# Designing a minibinder for a DUF1398 domain-containing protein

How does a small helical protein grip a surface that is both oily and highly charged? This site on a DUF1398 domain-containing protein from Planctomycetia mixes aromatic and aliphatic side chains with acids and arginines. Covering the first kind displaces water favorably, while covering the second can be costly without a polar partner.

Target sequence: MKRLMGITYKDWVVKFGLDPKKHYHSEDSKRGFSFFIETNEFLFIDEVLASINIYNFPAASNIPGFVFPVETGFEKLLAILAAEGIDWELYQEYSYEHWVVIKLLQQGLLYEFQFDFDDHTLKLQRVRLERDRDRI

Starting binder, 91 residues: MSENEKAEEEYEKAMKEFKEKVDKILDDPSLSKEEFYKLMKEASREFVKKFMKILDSISDEEFYKRLKERYMREDDFVMRVAFEYFPLHRR

Backbone model:
């Protein structure tokens, strides 16, 4: 899966036999667009795959290092990470106003929580695999 | 014009201004990484403040929910594209 990072949209569509006319995507702009396959979002920047975003977190995942339950709240997630000895840090670049993002250092996964305006809780919205800009 | 139509028009204006500010930030070749993140966070804060004021004006609970969901989706996409675009175009 991480070997797909940097693939062009054209090559990705050909490799997987996808019909580009049957896109499921959110917003589209000249800088980037996204393409959904079920609950997995593939974000392309300048038509190059930049990140994969996962909105459904089954107990069994196709993503290496994704091993714990999806219903885990923010505080319980941190307790599990501590108990399992999993190193993490606040990902300050992506943490703003109503978003809290933590990075699992060995796994290279971003856990992205959104703060709800009305009930004032952090809710896990997605797990993201980003293009590895820190690994050359 | 109805309360809902007025709120939606104000939202679309605020979103347009937000997108224009983000485009200017992304088009500025002189920005450091620290300056980029600072300006992006400031732009997001300004938009959230305008949006919260728009939400406060809405009495229709179903419209309130739809506009809030629209904001969370559209703001998130603008920010994600910007955060991923900047590193790819920094030399």
């Amino acid at each position: 899966m991480k070997r797909l990072m940097g693939i062009t949209y054209k090559d990705w569509v050909v490799k997987f036999g996808l019909d580009p006319k049957k896109h499921y995507h959110s917003e589209d702009s000249k800088r980037g667009f996204s393409f959904f396959i079920e609950t997995n979002e593939f974000l392309f920047i300048d038509e190059v795959l930049a990140s994969i975003n996962i909105y459904n977190f089954p107990a069994a995942s196709n993503i290496p290092g994704f091993v714990f339950p999806v219903e885990t709240g923010f505080e319980k997630l941190l307790a599990i990470l501590a108990a399992e000895g999993i190193d993490w840090e606040l990902y300050q670049e992506y943490s703003y106003e109503h978003w809290v993002v933590i990075k699992l250092l060995q796994q290279g996964l971003l856990y992205e929580f959104q703060f709800d305006f009305d009930d004032h809780t952090l809710k896990l919205q997605r797990v993201r695999l980003e293009r590895d800009r820190d690994r050359i | 014009m109805s309360e809902n139509e007025k709120a939606e028009e104000e939202y679309e204006k605020a979103m347009k201004e937000f997108k224009e500010k983000v485009d200017k930030i992304l088009d500025d070749p002189s920005l450091s990484k620290e300056e980029f993140y600072k300006l992006m966070k400031e732009a997001s804060r300004e938009f959230v403040k305008k949006f919260m004021k728009i939400l406060d004006s809405i009495s229709d609970e179903e419209f309130y929910k739809r506009l809030k969901e629209r904001y969370m989706r559209e703001d998130d996409f603008v920010m994600r594209v910007a955060f991923e675009y900047f590193p790819l175009h920094r030399r």

All structures and outcomes here come from computation, and none from experiment. Each variant makes replacements in the binder and is compared with the parent sequence, meaning the best design so far.

## Helix 3 and the target's strands

We begin with valine 48 to leucine and phenylalanine 77 to tyrosine. Val48, on helix 2, only grazes the target's Glu97 and His98, while Phe77, on helix 3, lies against its Glu27, Phe33 and Leu43. True or false: this variant binds less tightly than the parent sequence.

Prediction: false, it binds more tightly, and both replacements are carried forward. Leu48 still makes only glancing contact, and Tyr77 trades its packing for a hydrogen bond to the backbone of target Gly32. Elsewhere, binder Leu55 meets target Phe117 and binder Asp75 bonds to target Tyr96. We cannot credit either replacement alone.

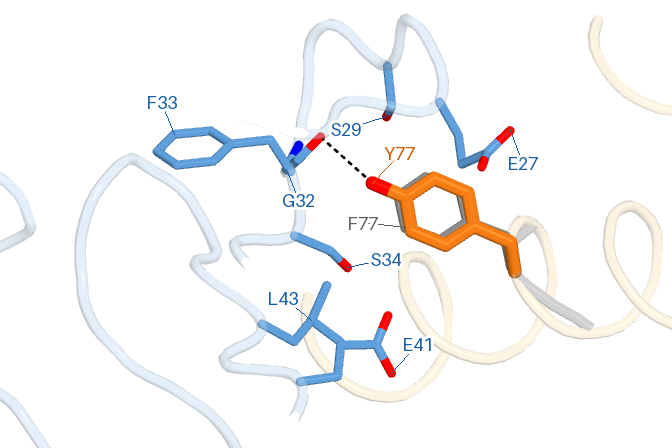
Phenylalanine 77 to tyrosine near target Gly32, Phe33 and Leu43, with the old side chain gray, the new one orange and target residues blue. In every panel, a dashed line is a polar contact in that particular model; some don't hold up in repeat predictions, and the text doesn't count them.

Next is arginine 80 to methionine. Arg80 forms a salt bridge with target Glu41 and rests against the like-charged Arg126 and Arg128. Is the variant better, worse or the same?

Prediction: worse. Met80 packs against target Leu43 and Arg128 but cannot pair with Glu41. That salt bridge is probably worth more than relief from the neighboring positive charges.

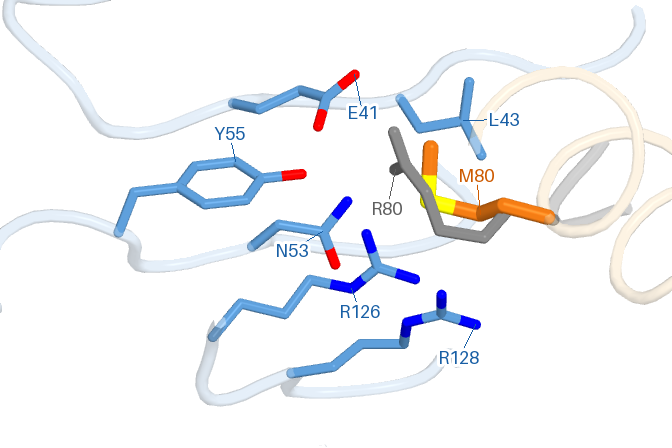
Arginine 80 to methionine among target Glu41, Leu43, Arg126 and Arg128.

Consider phenylalanine 83 to tyrosine. Phe83 nestles against the target's Tyr94 and Tyr96. Does adding a hydroxyl help or harm binding?

Prediction: it harms. Tyr83 bonds to the backbone of target Glu93 and keeps Tyr94, but loses Tyr96. The new bond seems poor compensation for that aromatic contact.

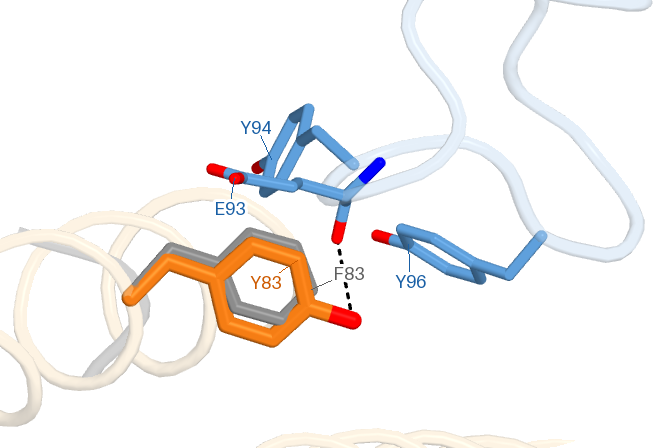
Phenylalanine 83 to tyrosine beside target Glu93, Tyr94 and Tyr96.

Now take valine 81 to isoleucine, where the valine touches target Arg31. If this variant were built, would it beat the parent sequence?

Prediction: probably not, as they come out about even. Ile81 reaches target Gly32 and Ile45 as well as Arg31. There appears to be room for the extra carbon but little reward, and valine stays.

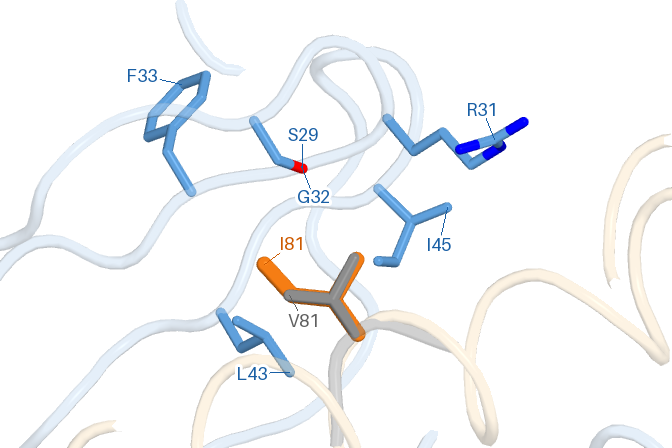
Valine 81 to isoleucine near target Arg31, Gly32 and Ile45.

Suppose we combine valine 81 to phenylalanine with glutamate 84 to isoleucine. Val81 sits against target Arg31, while Glu84 touches Ile45, hydrogen-bonds to Ser51 and pairs with Arg128, close to the like-charged Glu130. True or false: binding weakens.

Prediction: true, and by a wide margin. The binder cannot be placed reliably on the target. The ring may crowd position 81, and isoleucine cannot make glutamate's polar bonds, so either could be responsible.

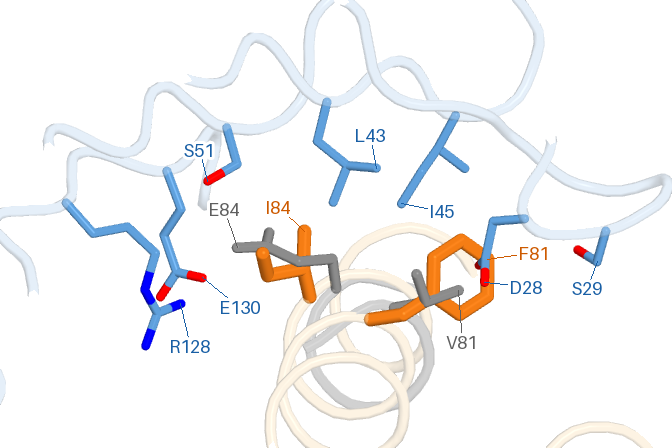
Valine 81 to phenylalanine and glutamate 84 to isoleucine, with target Ile45, Ser51 and Arg128.

Another pair is arginine 80 to aspartate and tyrosine 85 to glutamate. Arg80 pairs with target Glu41, and Tyr85 covers the target's Arg31 and Ile45. Better, worse or the same?

Prediction: far worse, with no dependable binding arrangement. Aspartate would plausibly repel Glu41, and glutamate would put a charge where a ring covered nonpolar surface. Their separate costs are unknown.

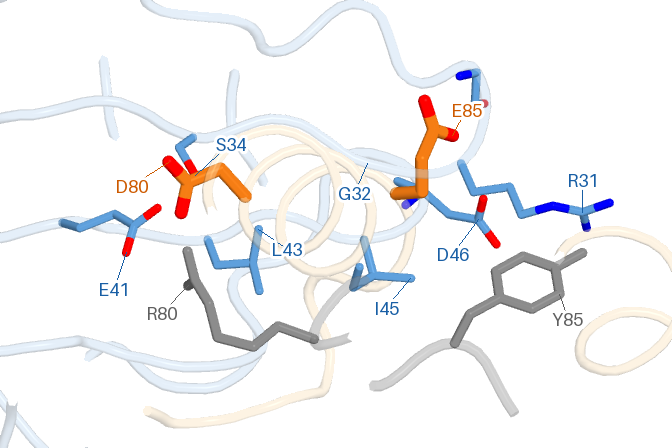
Arginine 80 to aspartate and tyrosine 85 to glutamate, overlaid on the parent's pose near target Arg31, Glu41 and Ile45.

## The flanks of the interface

On helix 2, we try tyrosine 37 to valine with lysine 41 to tyrosine. Tyr37 leans on target Glu93, while Lys41 bonds to the backbone of the target's Gln92 and Ser95 and lies along Tyr96. Does the pair help or harm?

Prediction: it harms. Val37 has no lasting contact with the target. Tyr41 keeps Tyr96 and bonds to the Glu93 backbone instead, while binder Ser44 and Arg45 lose packing. Together, the replacements seem to loosen this helix's hold.

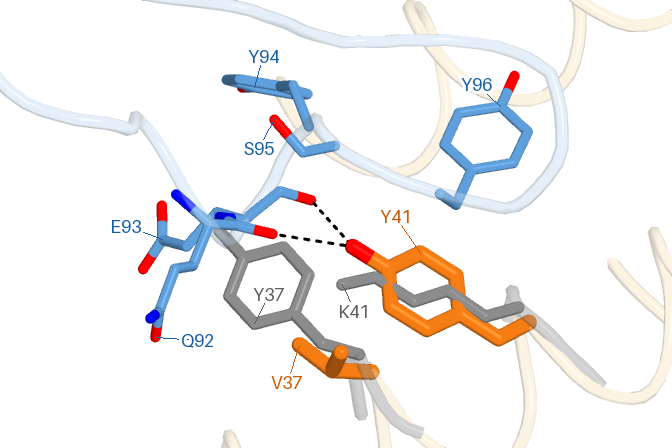
Tyrosine 37 to valine and lysine 41 to tyrosine beside target Gln92 through Tyr96.

Take phenylalanine 51 to tryptophan with lysine 68 to glutamate. Phe51 just brushes target Phe117, whereas Lys68 rests against it and forms salt bridges with Asp116 and Asp118. Would this variant, once built, outdo the parent sequence?

Prediction: probably not, since it falls far short and yields no trustworthy complex. Placing an acid against an acidic loop is a likely cause, though the bulkier tryptophan may contribute.

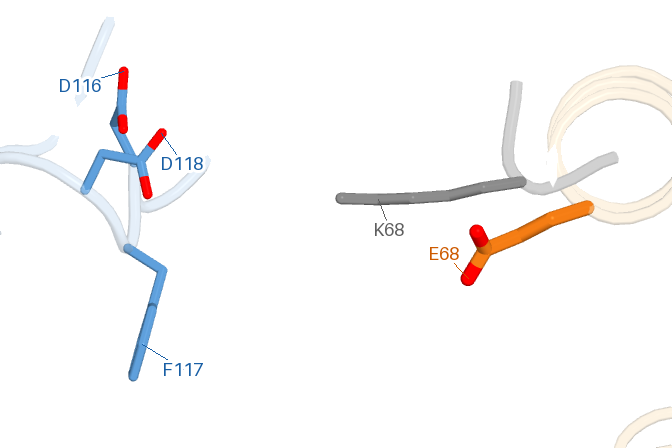
Lysine 68 to glutamate beside target Asp116, Phe117 and Asp118.

On helix 1 comes lysine 19 to aspartate. Lys19 makes no persistent contact with the target. True or false: the variant binds less tightly.

Prediction: true, much less tightly. Asp19 makes no lasting contact either. Binder Met52 and Leu55 lose target Phe117 as Leu48 gains it, and binder Arg80 stops packing against target Arg128. These distant shifts do not explain so large a loss.

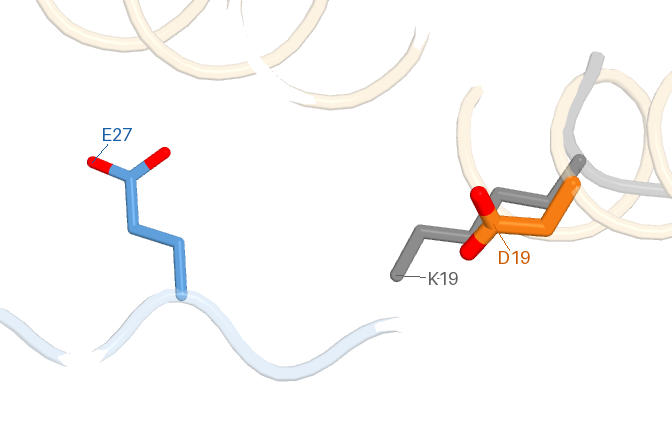
Lysine 19 to aspartate, shown with target Glu27.

On helix 3, consider lysine 68 to proline and leucine 88 to glutamate. Lys68 pairs with the target's Asp116 and Asp118, and Leu88 lies against its Ile45 and Ile136. Is this better, worse or the same?

Prediction: far worse, and the binder's position becomes uncertain. Like glutamate before it, proline removes the positive charge at 68, and it may also distort the helix. A charge at 88 would suit the isoleucines poorly, so the blame cannot be divided.

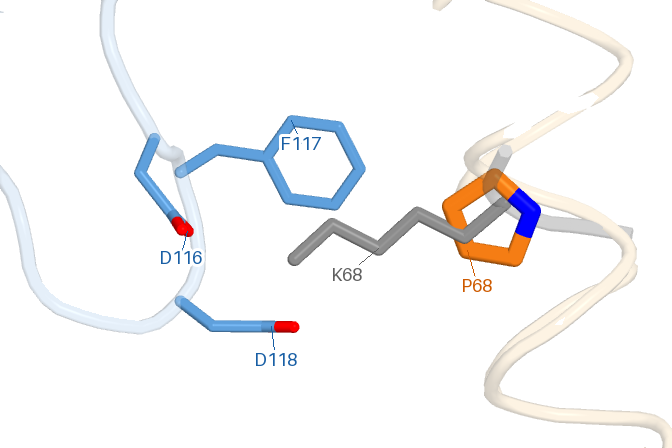
Lysine 68 to proline, overlaid on the parent's pose beside target Asp116, Phe117 and Asp118.

Now join aspartate 23 to glutamine with phenylalanine 83 to tyrosine. Asp23 forms a salt bridge with target Arg31, and Phe83 contacts the target's Tyr94 and Tyr96. Help or harm?

Prediction: considerable harm. Gln23 keeps only a hydrogen bond to Arg31, Tyr83 again trades Tyr96 for the Glu93 backbone, and binder Lys33 loses its salt bridge to Glu93. Tyr83 alone costs less, which suggests that the charge at 23 matters too.

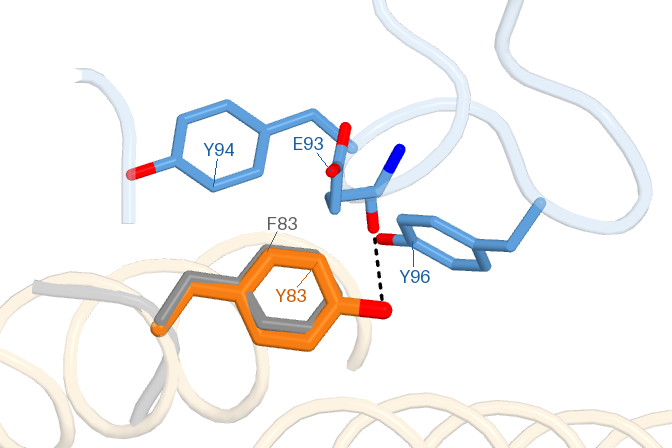
Phenylalanine 83 to tyrosine, with target Glu93, Tyr94 and Tyr96.

## The middle of helix 3 and the face of helix 2

We return to the center with arginine 80 to phenylalanine. Arg80 lies along the target's Arg126 and Arg128 while pairing with Glu41. Would the variant beat the parent sequence if we built it?

Prediction: probably not, for it is far worse and has no credible docked position. Every replacement tried here forfeits the Glu41 salt bridge, and a rigid ring may also fit less readily than methionine.

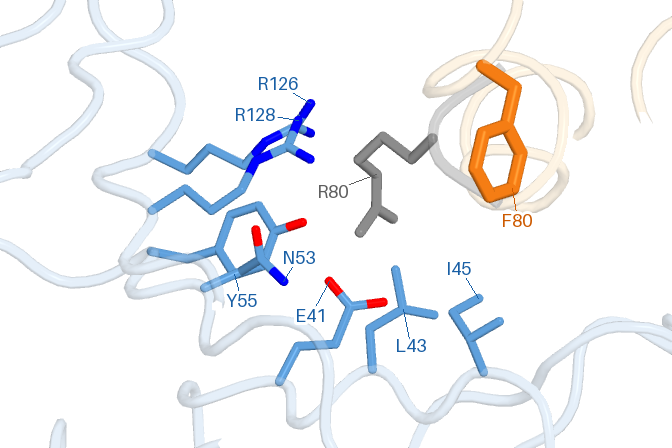
Arginine 80 to phenylalanine, overlaid on the parent's pose among target Glu41, Arg126 and Arg128.

Next are methionine 52 to lysine and tyrosine 77 to phenylalanine. Met52 touches target Phe117, and Tyr77 bonds to the backbone of target Gly32. True or false: this variant binds less tightly.

Prediction: false, it binds more tightly and becomes the parent sequence. Lys52 keeps the Phe117 contact, and the restored Phe77 lies against target Glu27 and Asp28. Binder Leu48 now packs against target His98 and Phe117, and binder Tyr71 bonds to His98. Lysine may suit the acidic surroundings of Phe117, but its effect is not isolated. The hydroxyl at 77 appears dispensable.

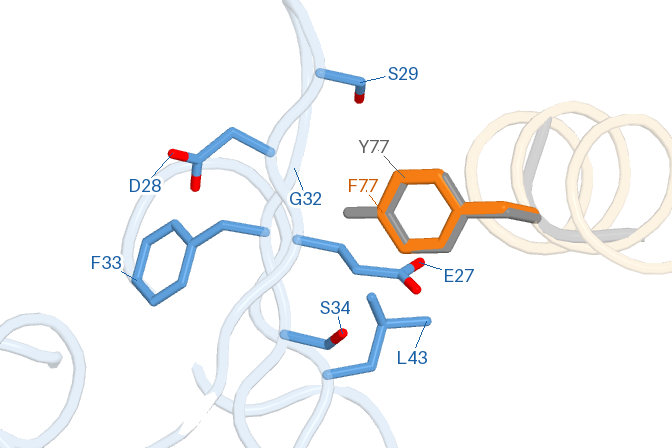
Tyrosine 77 to phenylalanine near target Glu27, Asp28 and Gly32.

Consider aspartate 76 to asparagine. Asp76 sits against target Trp99 and forms a salt bridge with Arg126. Better, worse or the same?

Prediction: far worse. Asn76 keeps Trp99 but loses the salt bridge. Since the side chains are nearly the same shape, the missing charge is the likely reason.

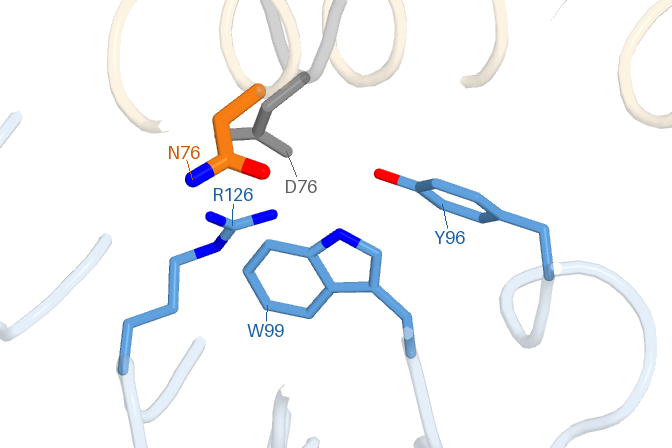
Aspartate 76 to asparagine near target Trp99 and Arg126.

Try tyrosine 37 to arginine with proline 87 to tyrosine. Tyr37 rests on target Glu93, and Pro87 scarcely reaches target Arg133. Do they help or harm?

Prediction: they harm greatly. Arg37 only skims the target's Gln92 and Glu93, while Tyr87 bonds to Glu93 and touches Ile136. Binder Lys41 loses its backbone bonds to Gln92 and Ser95 and its contact with Tyr96. That disruption may outweigh the new contacts, whichever replacement causes it.

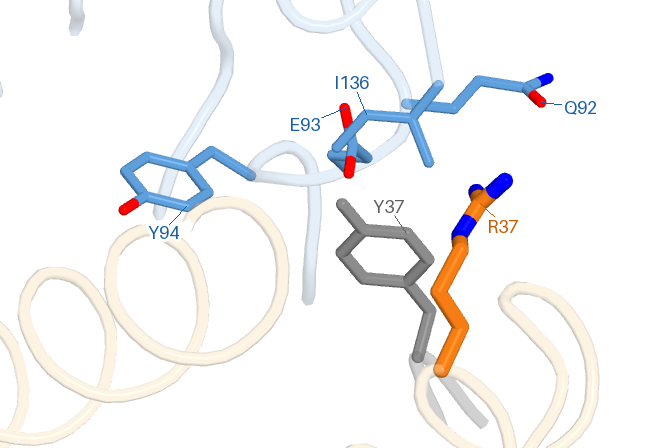
Tyrosine 37 to arginine near target Gln92, Glu93 and Tyr94.

Now take arginine 45 to lysine. Arg45 packs against target Glu97 and forms a salt bridge with it. Would this variant, if built, beat the parent sequence?

Prediction: most likely yes, and it is carried forward. Lys45 keeps the packing without the salt bridge, and binder Phe77 regains target Leu43. The contacts offer no clear explanation for the gain.

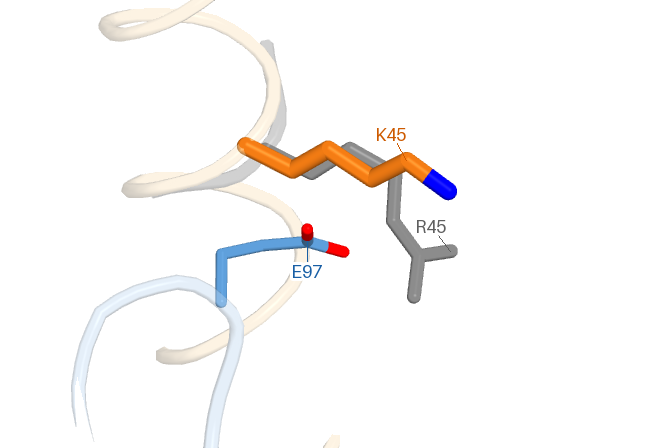
Arginine 45 to lysine beside target Glu97.

## The whole interface

This last variant is the best overall, predicted to bind far better than the start through a confidently modelled interface. It carries Lys45, Leu48 and Lys52, all on helix 2, with position 77 back to phenylalanine.

Final sequence: MSENEKAEEEYEKAMKEFKEKVDKILDDPSLSKEEFYKLMKEASKEFLKKFKKILDSISDEEFYKRLKERYMREDDFVMRVAFEYFPLHRR

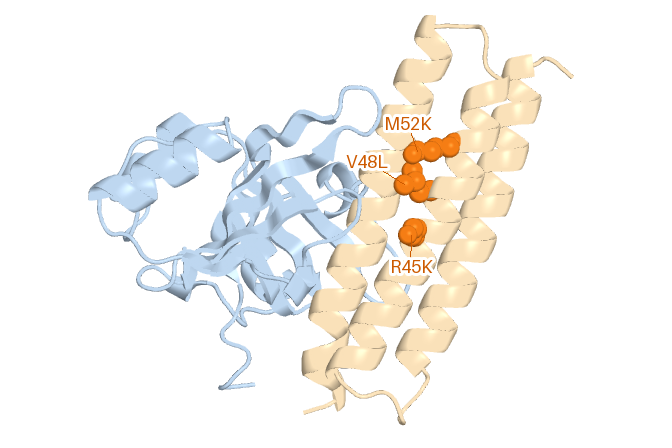
The final complex, with the target pale blue, the binder pale orange and side chains that differ from the start as orange spheres.

What does this target want? The predictions favor matched charges: binder Asp76 against target Arg126, and binder Arg80 against target Glu41. Less direct evidence, from paired replacements, supports Asp23 against target Arg31, Lys68 against target Asp116 and Asp118, and Glu84 against target Arg128.

Among these charges, they favor phenylalanine at 83 for the target's Tyr94 and Tyr96, and valine or isoleucine at 81. In the best model, binder Phe77, Tyr85 and Leu88 cover the patch around target Leu43 and Ile45. On helix 2, Tyr37 and Lys41 hold the target's Gln92 to Tyr96 stretch, Lys45 meets its Glu97, and Leu48 and Lys52 lie against its Phe117.

The predictions argue against neutralizing or reversing those matched charges, adding a hydroxyl at 83, or making position 19 acidic, even though it has no steady contact with the target.